# A nanobody against the helical face of a MarR regulator

On this site, leucines and an isoleucine lay among glutamines, a histidine, an aspartate and arginines, all on helices. A binder had to cover the nonpolar side chains without burying their polar neighbors unpartnered. The target was a MarR family transcriptional regulator from Burkholderiales, and the binder a 115-residue nanobody, numbered sequentially along its chain. All structures were modeled, so every effect on binding described here is a prediction, not a measurement.

Target: MMPAELPAFKVIQKLGRTYRAMLSSFDASLGQPLPRWRILLALHQQGEVSQKQLVEDLRIDPAALTRQVKAMQNLGLIVRRPDERDNRLTNVSLTQQGIDVVLQILPRRAAFFDQMLSDLSADDVETLGRLLDKLERRLSTGMLDAPSGKSGGRLRAASPSTDTA

Starting nanobody: QVQLVESGGGLVQAGGSLRLSCAASGFTGAISMSAWYRQAPGKEREWVAAIWQSKGRTKYADSVKGRFTISRDNAKNTVYLQMNSLKPEDTAVYYCYVFDGDDYWGQGTQVTVSA

Predicted complex (target, then binder):
Amino acid sequence: MMPAELPAFKVIQKLGRTYRAMLSSFDASLGQPLPRWRILLALHQQGEVSQKQLVEDLRIDPAALTRQVKAMQNLGLIVRRPDERDNRLTNVSLTQQGIDVVLQILPRRAAFFDQMLSDLSADDVETLGRLLDKLERRLSTGMLDAPSGKSGGRLRAASPSTDTA
Amino acid sequence: QVQLVESGGGLVQAGGSLRLSCAASGFTGAISMSAWYRQAPGKEREWVAAIWQSKGRTKYADSVKGRFTISRDNAKNTVYLQMNSLKPEDTAVYYCYVFDGDDYWGQGTQVTVSA
């Protein structure tokens, strides 16, 4: 293993650790887990939407979304009702309590991300976004095909370790 | 470049009125929600009023309901807060907030209500 390969693996490990640190810090700072917040924010933006639409918009597993939505309903944050035009769809919207939570969290979220990014310049943030775009695109399309057009060249480097939401 | 510019703050006697304006420019997407927040000395920033684009729905904090009215002018991309029957407790820096998928905050305008 060459020295350049070791720094590359360290960068990927840092990405995973950074994401997990963000999740933990977000919950501690804002009082809502990031996955739940994503649902709250989507409902705040769009009003009433179907669970199917939320699955598509948030790219979340349907069973996981159903569990999250039921938990949020039990907490009084959302209501669920059948769609008026297609009773196979379940629609979700914020309660007054859910709206209060969103409105209360918005300034804290802004402060959280301002602080999180405080050591980065605007150019740093833009560069980071561009680099992550490149990685995301490569993972979504190029990893499944042989890179040179000859068979047998498929890279099977160690997976990014344990980076789970 | 996205910019939010608040105006209309100032000093007013209790029982008086002010109208705050927040002009939004540089947005490439549709604004889905706008709001006014305020922050009194020594307190956390709190929401005051919100308005949603899709259906024009509004919501007010209990402390201002019946006295404050949020509205928007879509042609000017401007959101307003009409503040009537002002009380000393309304003294704060008022911040405009706009959401288009990202959060945007104004720099704030001071409102001072003297007894």

At the start, the binder's framework residues Y37, R45, W47 and W105 covered target L103, L106, P107 and A110. Binder Y37 also hydrogen-bonded to the backbone of target L103, and binder E44 formed a salt bridge with target R108. Each step edited the current lead, initially this design, and was compared with it. Edits always refer to the binder.

## CDR1 and the aromatic contacts

Step 1, I31F in CDR1, gave a large predicted loss. Binder I31 had made no stable contact with the target, and with phenylalanine there the complex could not be modeled with confidence. No lost contact explained this, and the edit was dropped.

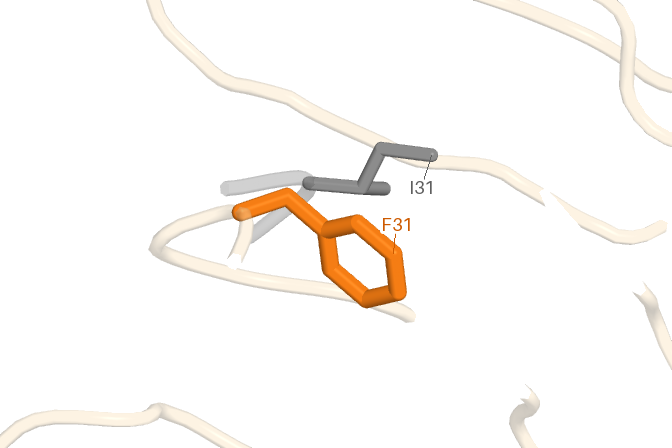
I31F, with no target residue near enough to draw; close-ups show the old side chain in gray, the new in orange and target residues in blue. Each close-up shows one of several predicted models, with close polar atoms joined by dashes; the text follows the consensus of the predictions, so the two can differ.

Step 2, W52L in CDR2, was predicted to impair binding severely. The tryptophan had rested against target I99, whereas the variant had no reliable placement. Leucine is also hydrophobic, but it probably could not replace the broad, flat surface of the indole ring.

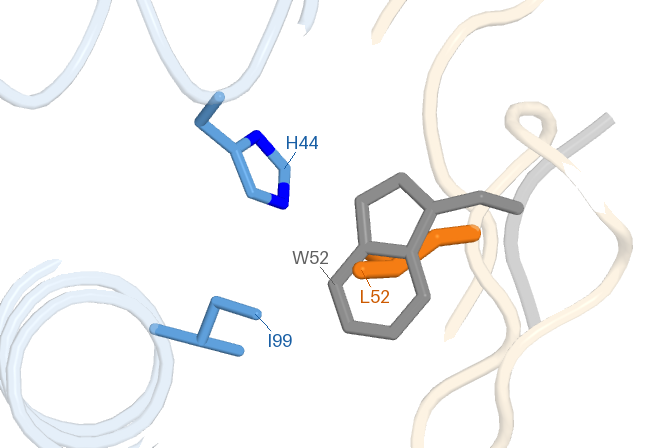
W52L beside target H44 and I99.

Step 3, Y97K in CDR3, came out far behind in the prediction. The tyrosine had lain against target L106, and the lysine variant's binding geometry was uncertain. A charge beside a leucine may have been costly, since it would shed water without finding a partner.

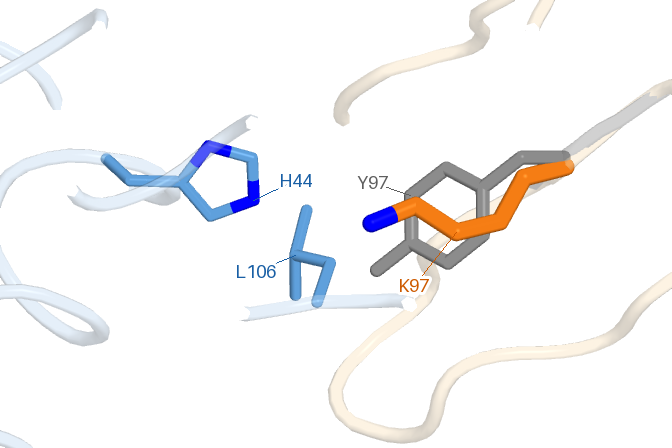
Y97K, overlaid on the earlier pose, with target H44 and L106.

With step 4, S32R in CDR1, the design was expected to be a weaker binder. The serine had no lasting contact, and the arginine only grazed target Q45 and Q46. Meanwhile binder K59 lost its contact with target L103, and binder W105 with target A110. The long side chain may have nudged the nanobody out of position. The starting design remained the current lead.

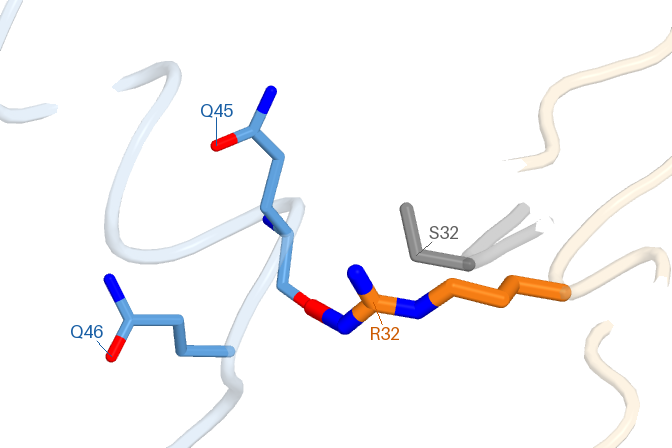
S32R near target Q45 and Q46.

## CDR3 and its neighbors

Step 5, D103G in CDR3, was predicted to improve binding. The aspartate had formed a salt bridge with target R109, while the glycine made no persistent contact, so the contacts did not explain the gain. Exposed salt bridges often contribute little because water competes for both charges, and glycine may have let the loop settle more comfortably. This variant became the current lead.

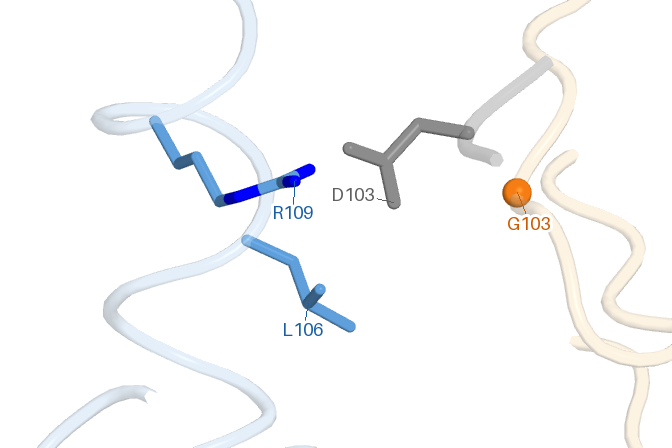
D103G with target L106 and R109.

Step 6, the adjacent D102N, left predicted binding about level. The aspartate had no regular partner, and the neutral asparagine just brushed target R109. The nanobody also adopted a different pose, which made the local effect hard to judge. The edit was not kept.

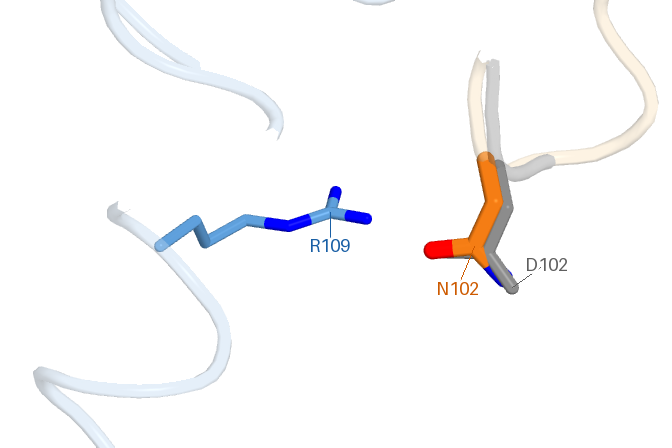
D102N near target R109, with the earlier binder overlaid on the new pose.

Step 7, M33R+K59R+F99Y+G101L, brought a large predicted loss. In CDR1, M33 had lightly touched target H44 and L103. In CDR2, K59 had hydrogen-bonded to target Q96, leaned on target I99 and paired with target D100. In CDR3, F99 had pressed against target H44 and Q45, with binder G101 skimming the latter. No dependable complex emerged, and the loss could not be assigned to any one edit.

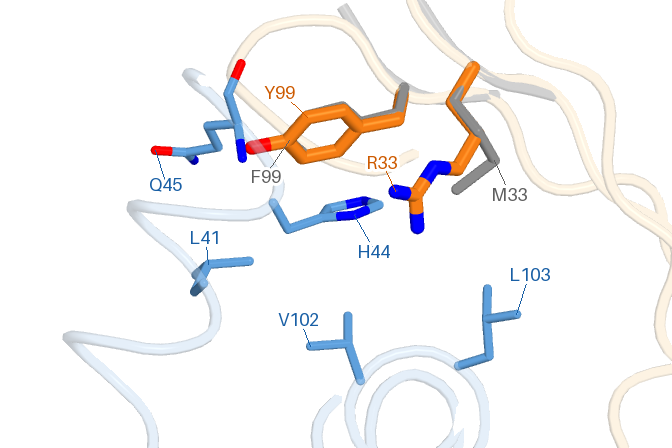
F99Y and M33R, overlaid on the earlier pose, with target L41, H44, Q45, V102 and L103.

Step 8, Y97L, came out ahead in the prediction. The leucine touched target L106 more lightly than the tyrosine had, but hydrogen bonds appeared from binder S32 to target Q45 and from binder W52 to target H44. Binder F99 gave up its contact with target Q45. A smaller side chain that stayed nonpolar, unlike the earlier lysine, may have allowed the loops to seat better. The current lead now carried Y97L+D103G.

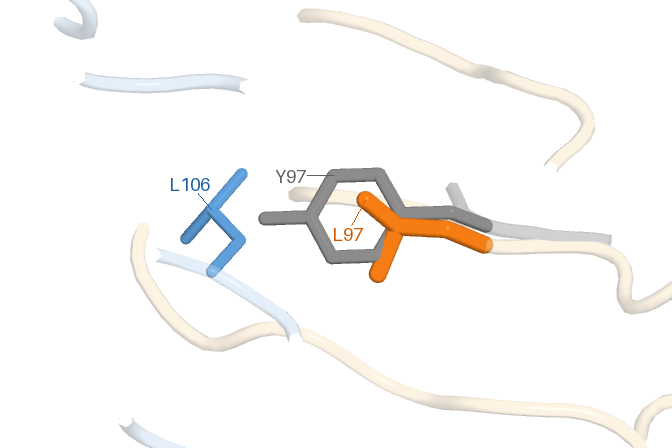
Y97L next to target L106.

## The patch around target L41, H44 and Q45

Step 9, F99L, was predicted to diminish binding. The phenylalanine had spanned target L41, H44 and L106, but the leucine reached only L106. Binder W52 gained packing against target H44, while binder S32 lost its hydrogen bond to target Q45. Hydrophobicity alone seemed insufficient here without the reach of the ring.

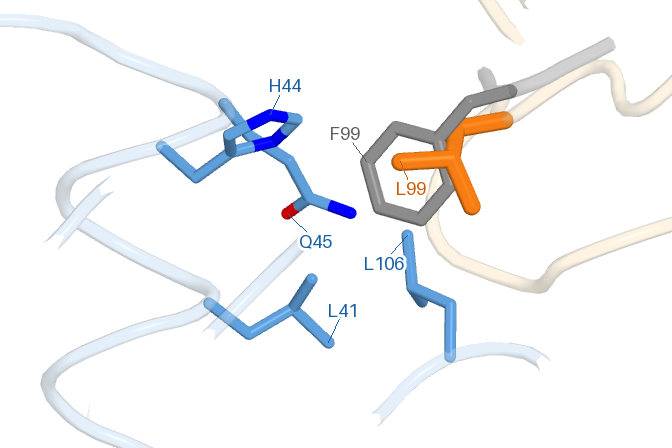
F99L among target L41, H44, Q45 and L106.

Step 10, W52L+F99D+G101N+D102E, fell far behind in the prediction and yielded no trustworthy pose. It removed the tryptophan that met target H44 and I99, and put a charge in the phenylalanine's largely nonpolar setting. It also altered binder G101, whose backbone had hydrogen-bonded to target Q45, and binder D102, on the fringe of target R109. W52L had been unfavorable alone, but the shares of the edits here were unknown.

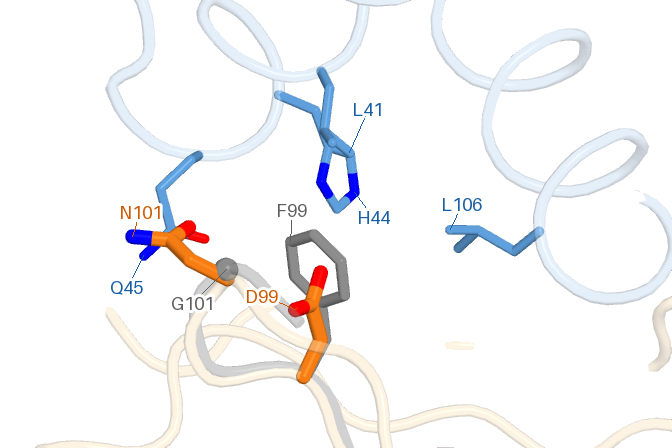
F99D and G101N, overlaid on the earlier pose, with target L41, H44, Q45 and L106.

After step 11, K59R+D100A+G101A+D102Y, the design was expected to be a much weaker binder. Arginine lay against target Q96 but lost the lysine's hydrogen bond there, along with its contact with target I99 and its salt bridge to target D100. Binder A100 grazed target Q45, as the aspartate had. Binder A101 lost the backbone hydrogen bond to that glutamine, and binder Y102 no longer reached target R109.

Binder S32 also lost its hydrogen bond to target Q45, and binder F99 its contact with target H44. Keeping a positive charge had not preserved the lysine's interactions, although the CDR3 edits could have contributed.

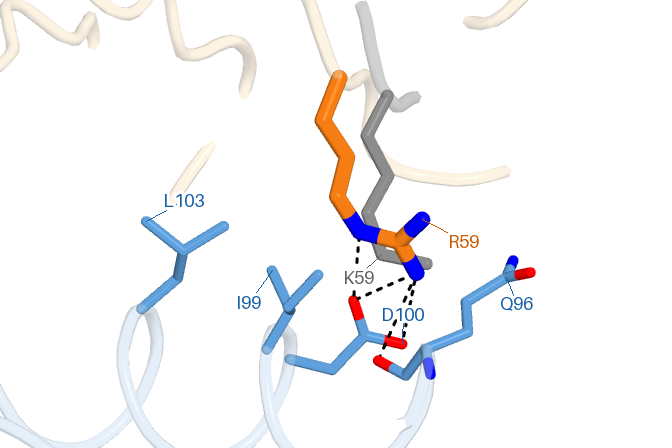
K59R with target Q96, I99, D100 and L103.

Step 12, M33F+K59R+L97I+F99L, was predicted to impair binding sharply. The edits replaced the methionine against target H44, the lysine paired with target D100, the leucine near target L106 and the phenylalanine beside target L41. The pose became unreliable. Each swap was fairly conservative in chemistry, so the combined change in shape may have been the problem.

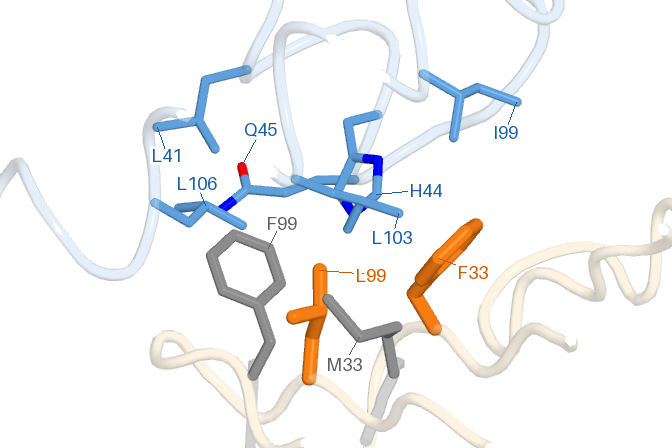
F99L and M33F with target L41, H44, Q45, I99, L103 and L106.

Step 13, M33Y+W52H+F99L+G101L, also produced a large predicted loss. Binder M33, W52 and F99 had all contacted target H44, and binder G101 had bonded to target Q45 next door. The variant could not be placed with any certainty. Reshaping so much around one histidine may have spoiled the fit, though no edit was isolated.

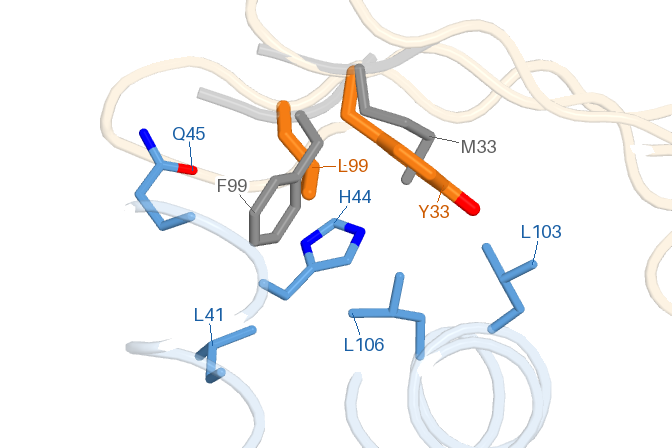
F99L and M33Y, overlaid on the earlier pose, with target L41, H44, Q45, L103 and L106.

Step 14, A30M+F99Y+D100E+D102G, came out well behind in the prediction, again without a credible pose. Binder A30 had no stable contact, and binder D100 and D102 had only skirted target Q45 and R109, respectively. Binder F99 was the only edited residue in close contact, which made it a suspect without clearing the others.

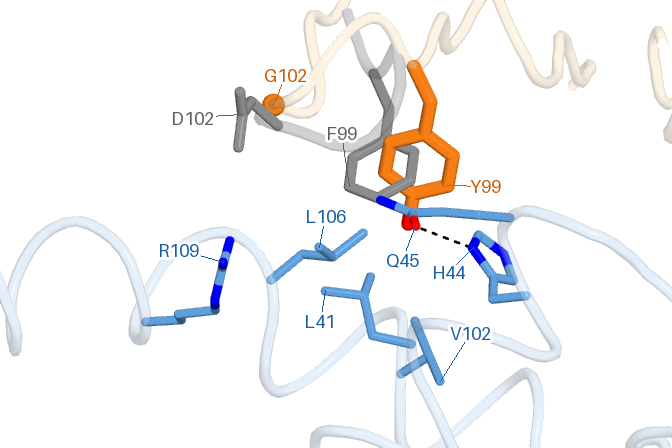
F99Y and D102G with target L41, H44, Q45, V102, L106 and R109.

Step 15, F99Y alone, was predicted to diminish binding greatly. The phenylalanine's fit against target L41, H44 and L106 gave way to an uncertain complex. Tyrosine adds only a hydroxyl, which suggested that this spot lacked either room or a hydrogen-bond partner for it. The current lead remained the step 8 design.

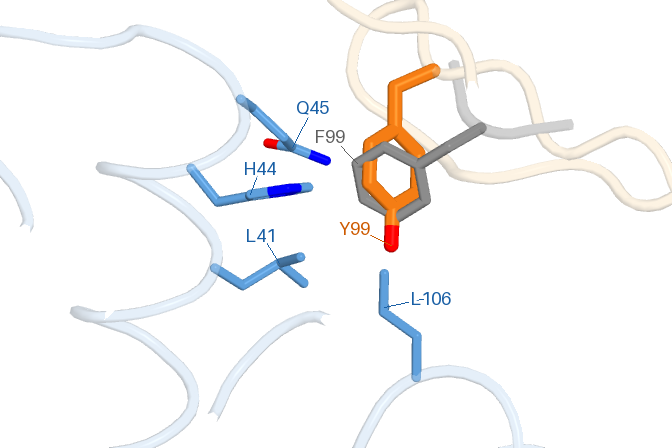
F99Y among target L41, H44, Q45 and L106.

## CDR2, the periphery and CDR3

Step 16, K59T, resulted in a large predicted loss and no well-defined pose. The lysine had bonded to target Q96, lain along target I99 and paired with target D100. Its long hydrocarbon stem and charged tip suited that mixed surface, and short, neutral threonine presumably could serve neither role.

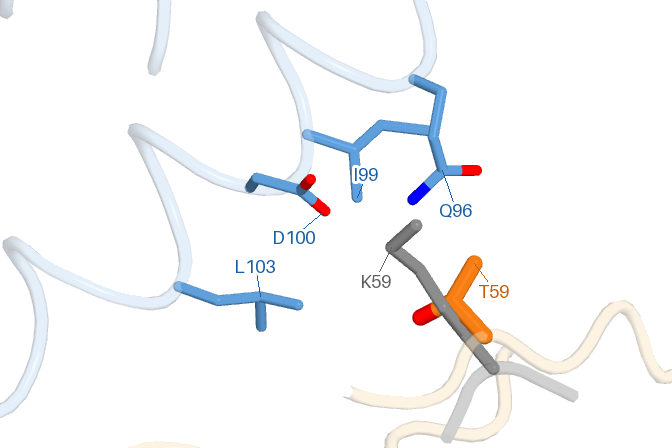
K59T with target Q96, I99, D100 and L103.

Step 17, I31F+S34M+R57S+D102N, was predicted to boost binding. Binder positions 31 and 34 in CDR1 and 57 in CDR2 had no sustained target contact before or after, and position 102 still just brushed target R109. Elsewhere, binder M33 gained packing against target L103, binder F99 regained target Q45, and the backbone of binder G101 hydrogen-bonded to target R109.

The effect was probably indirect, through loop shape, and no single edit could be credited. On earlier designs, I31F alone had been a large predicted loss and D102N neutral, so context seemed to matter. All four edits passed into the current lead.

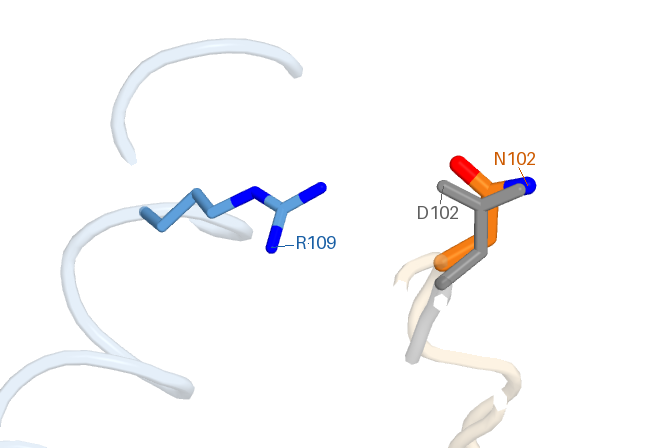
D102N near target R109.

Step 18, F99N, was expected to give a far weaker binder. The phenylalanine had by then contacted target L41, H44, Q45 and L106, while the asparagine variant had no convincing pose. A short, polar amide probably could not cover the leucines, and the edit was discarded.

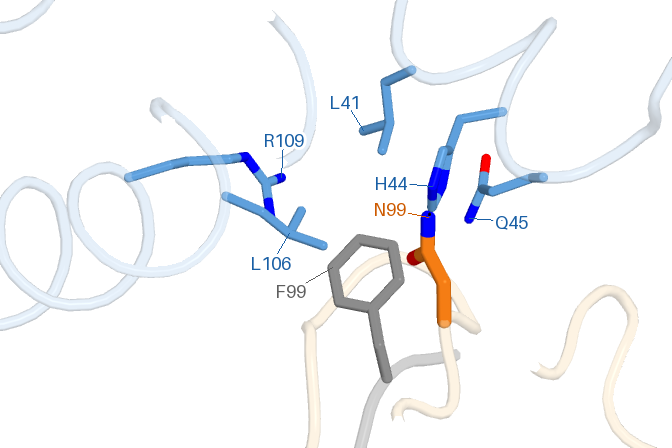
F99N with target L41, H44, Q45, L106 and R109.

## The whole interface

The best design came from step 17 and carried I31F+S34M+R57S+Y97L+D102N+D103G. It came out far ahead of the start in the prediction, with a confidently modeled interface.

Final nanobody: QVQLVESGGGLVQAGGSLRLSCAASGFTGAFSMMAWYRQAPGKEREWVAAIWQSKGSTKYADSVKGRFTISRDNAKNTVYLQMNSLKPEDTAVYYCLVFDGNGYWGQGTQVTVSA

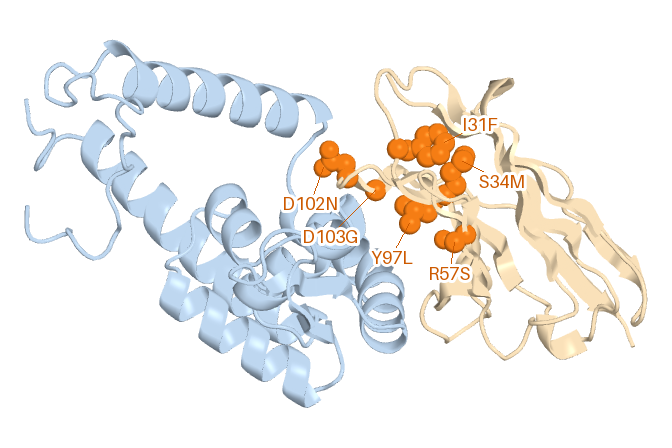
The final complex, with the target in pale blue, the binder in pale orange and side chains that differ from the start as orange spheres.

The predictions favored keeping the main contact residues and adjusting their surroundings. Binder position 99 called for phenylalanine against target L41, H44, Q45 and L106, where leucine, tyrosine and asparagine all fell short. Position 52 favored tryptophan, covering target I99 and L103 and hydrogen-bonding to target H44. Position 59 favored lysine, reaching across target I99 to target Q96 and D100.

Binder M33 covered target H44 and L103, while binder S32 and the CDR3 backbone supplied hydrogen bonds to target Q45 and R109. The framework contacts from binder Y37, E44, R45, W47 and W105 persisted but were never tested by an edit. Leucine was preferred at binder position 97, and glycine at 103 despite the lost salt bridge. The predictions argued against lysine at 97, arginine at 32, smaller side chains at 52 and 59, and any polar addition or loss of the ring at 99.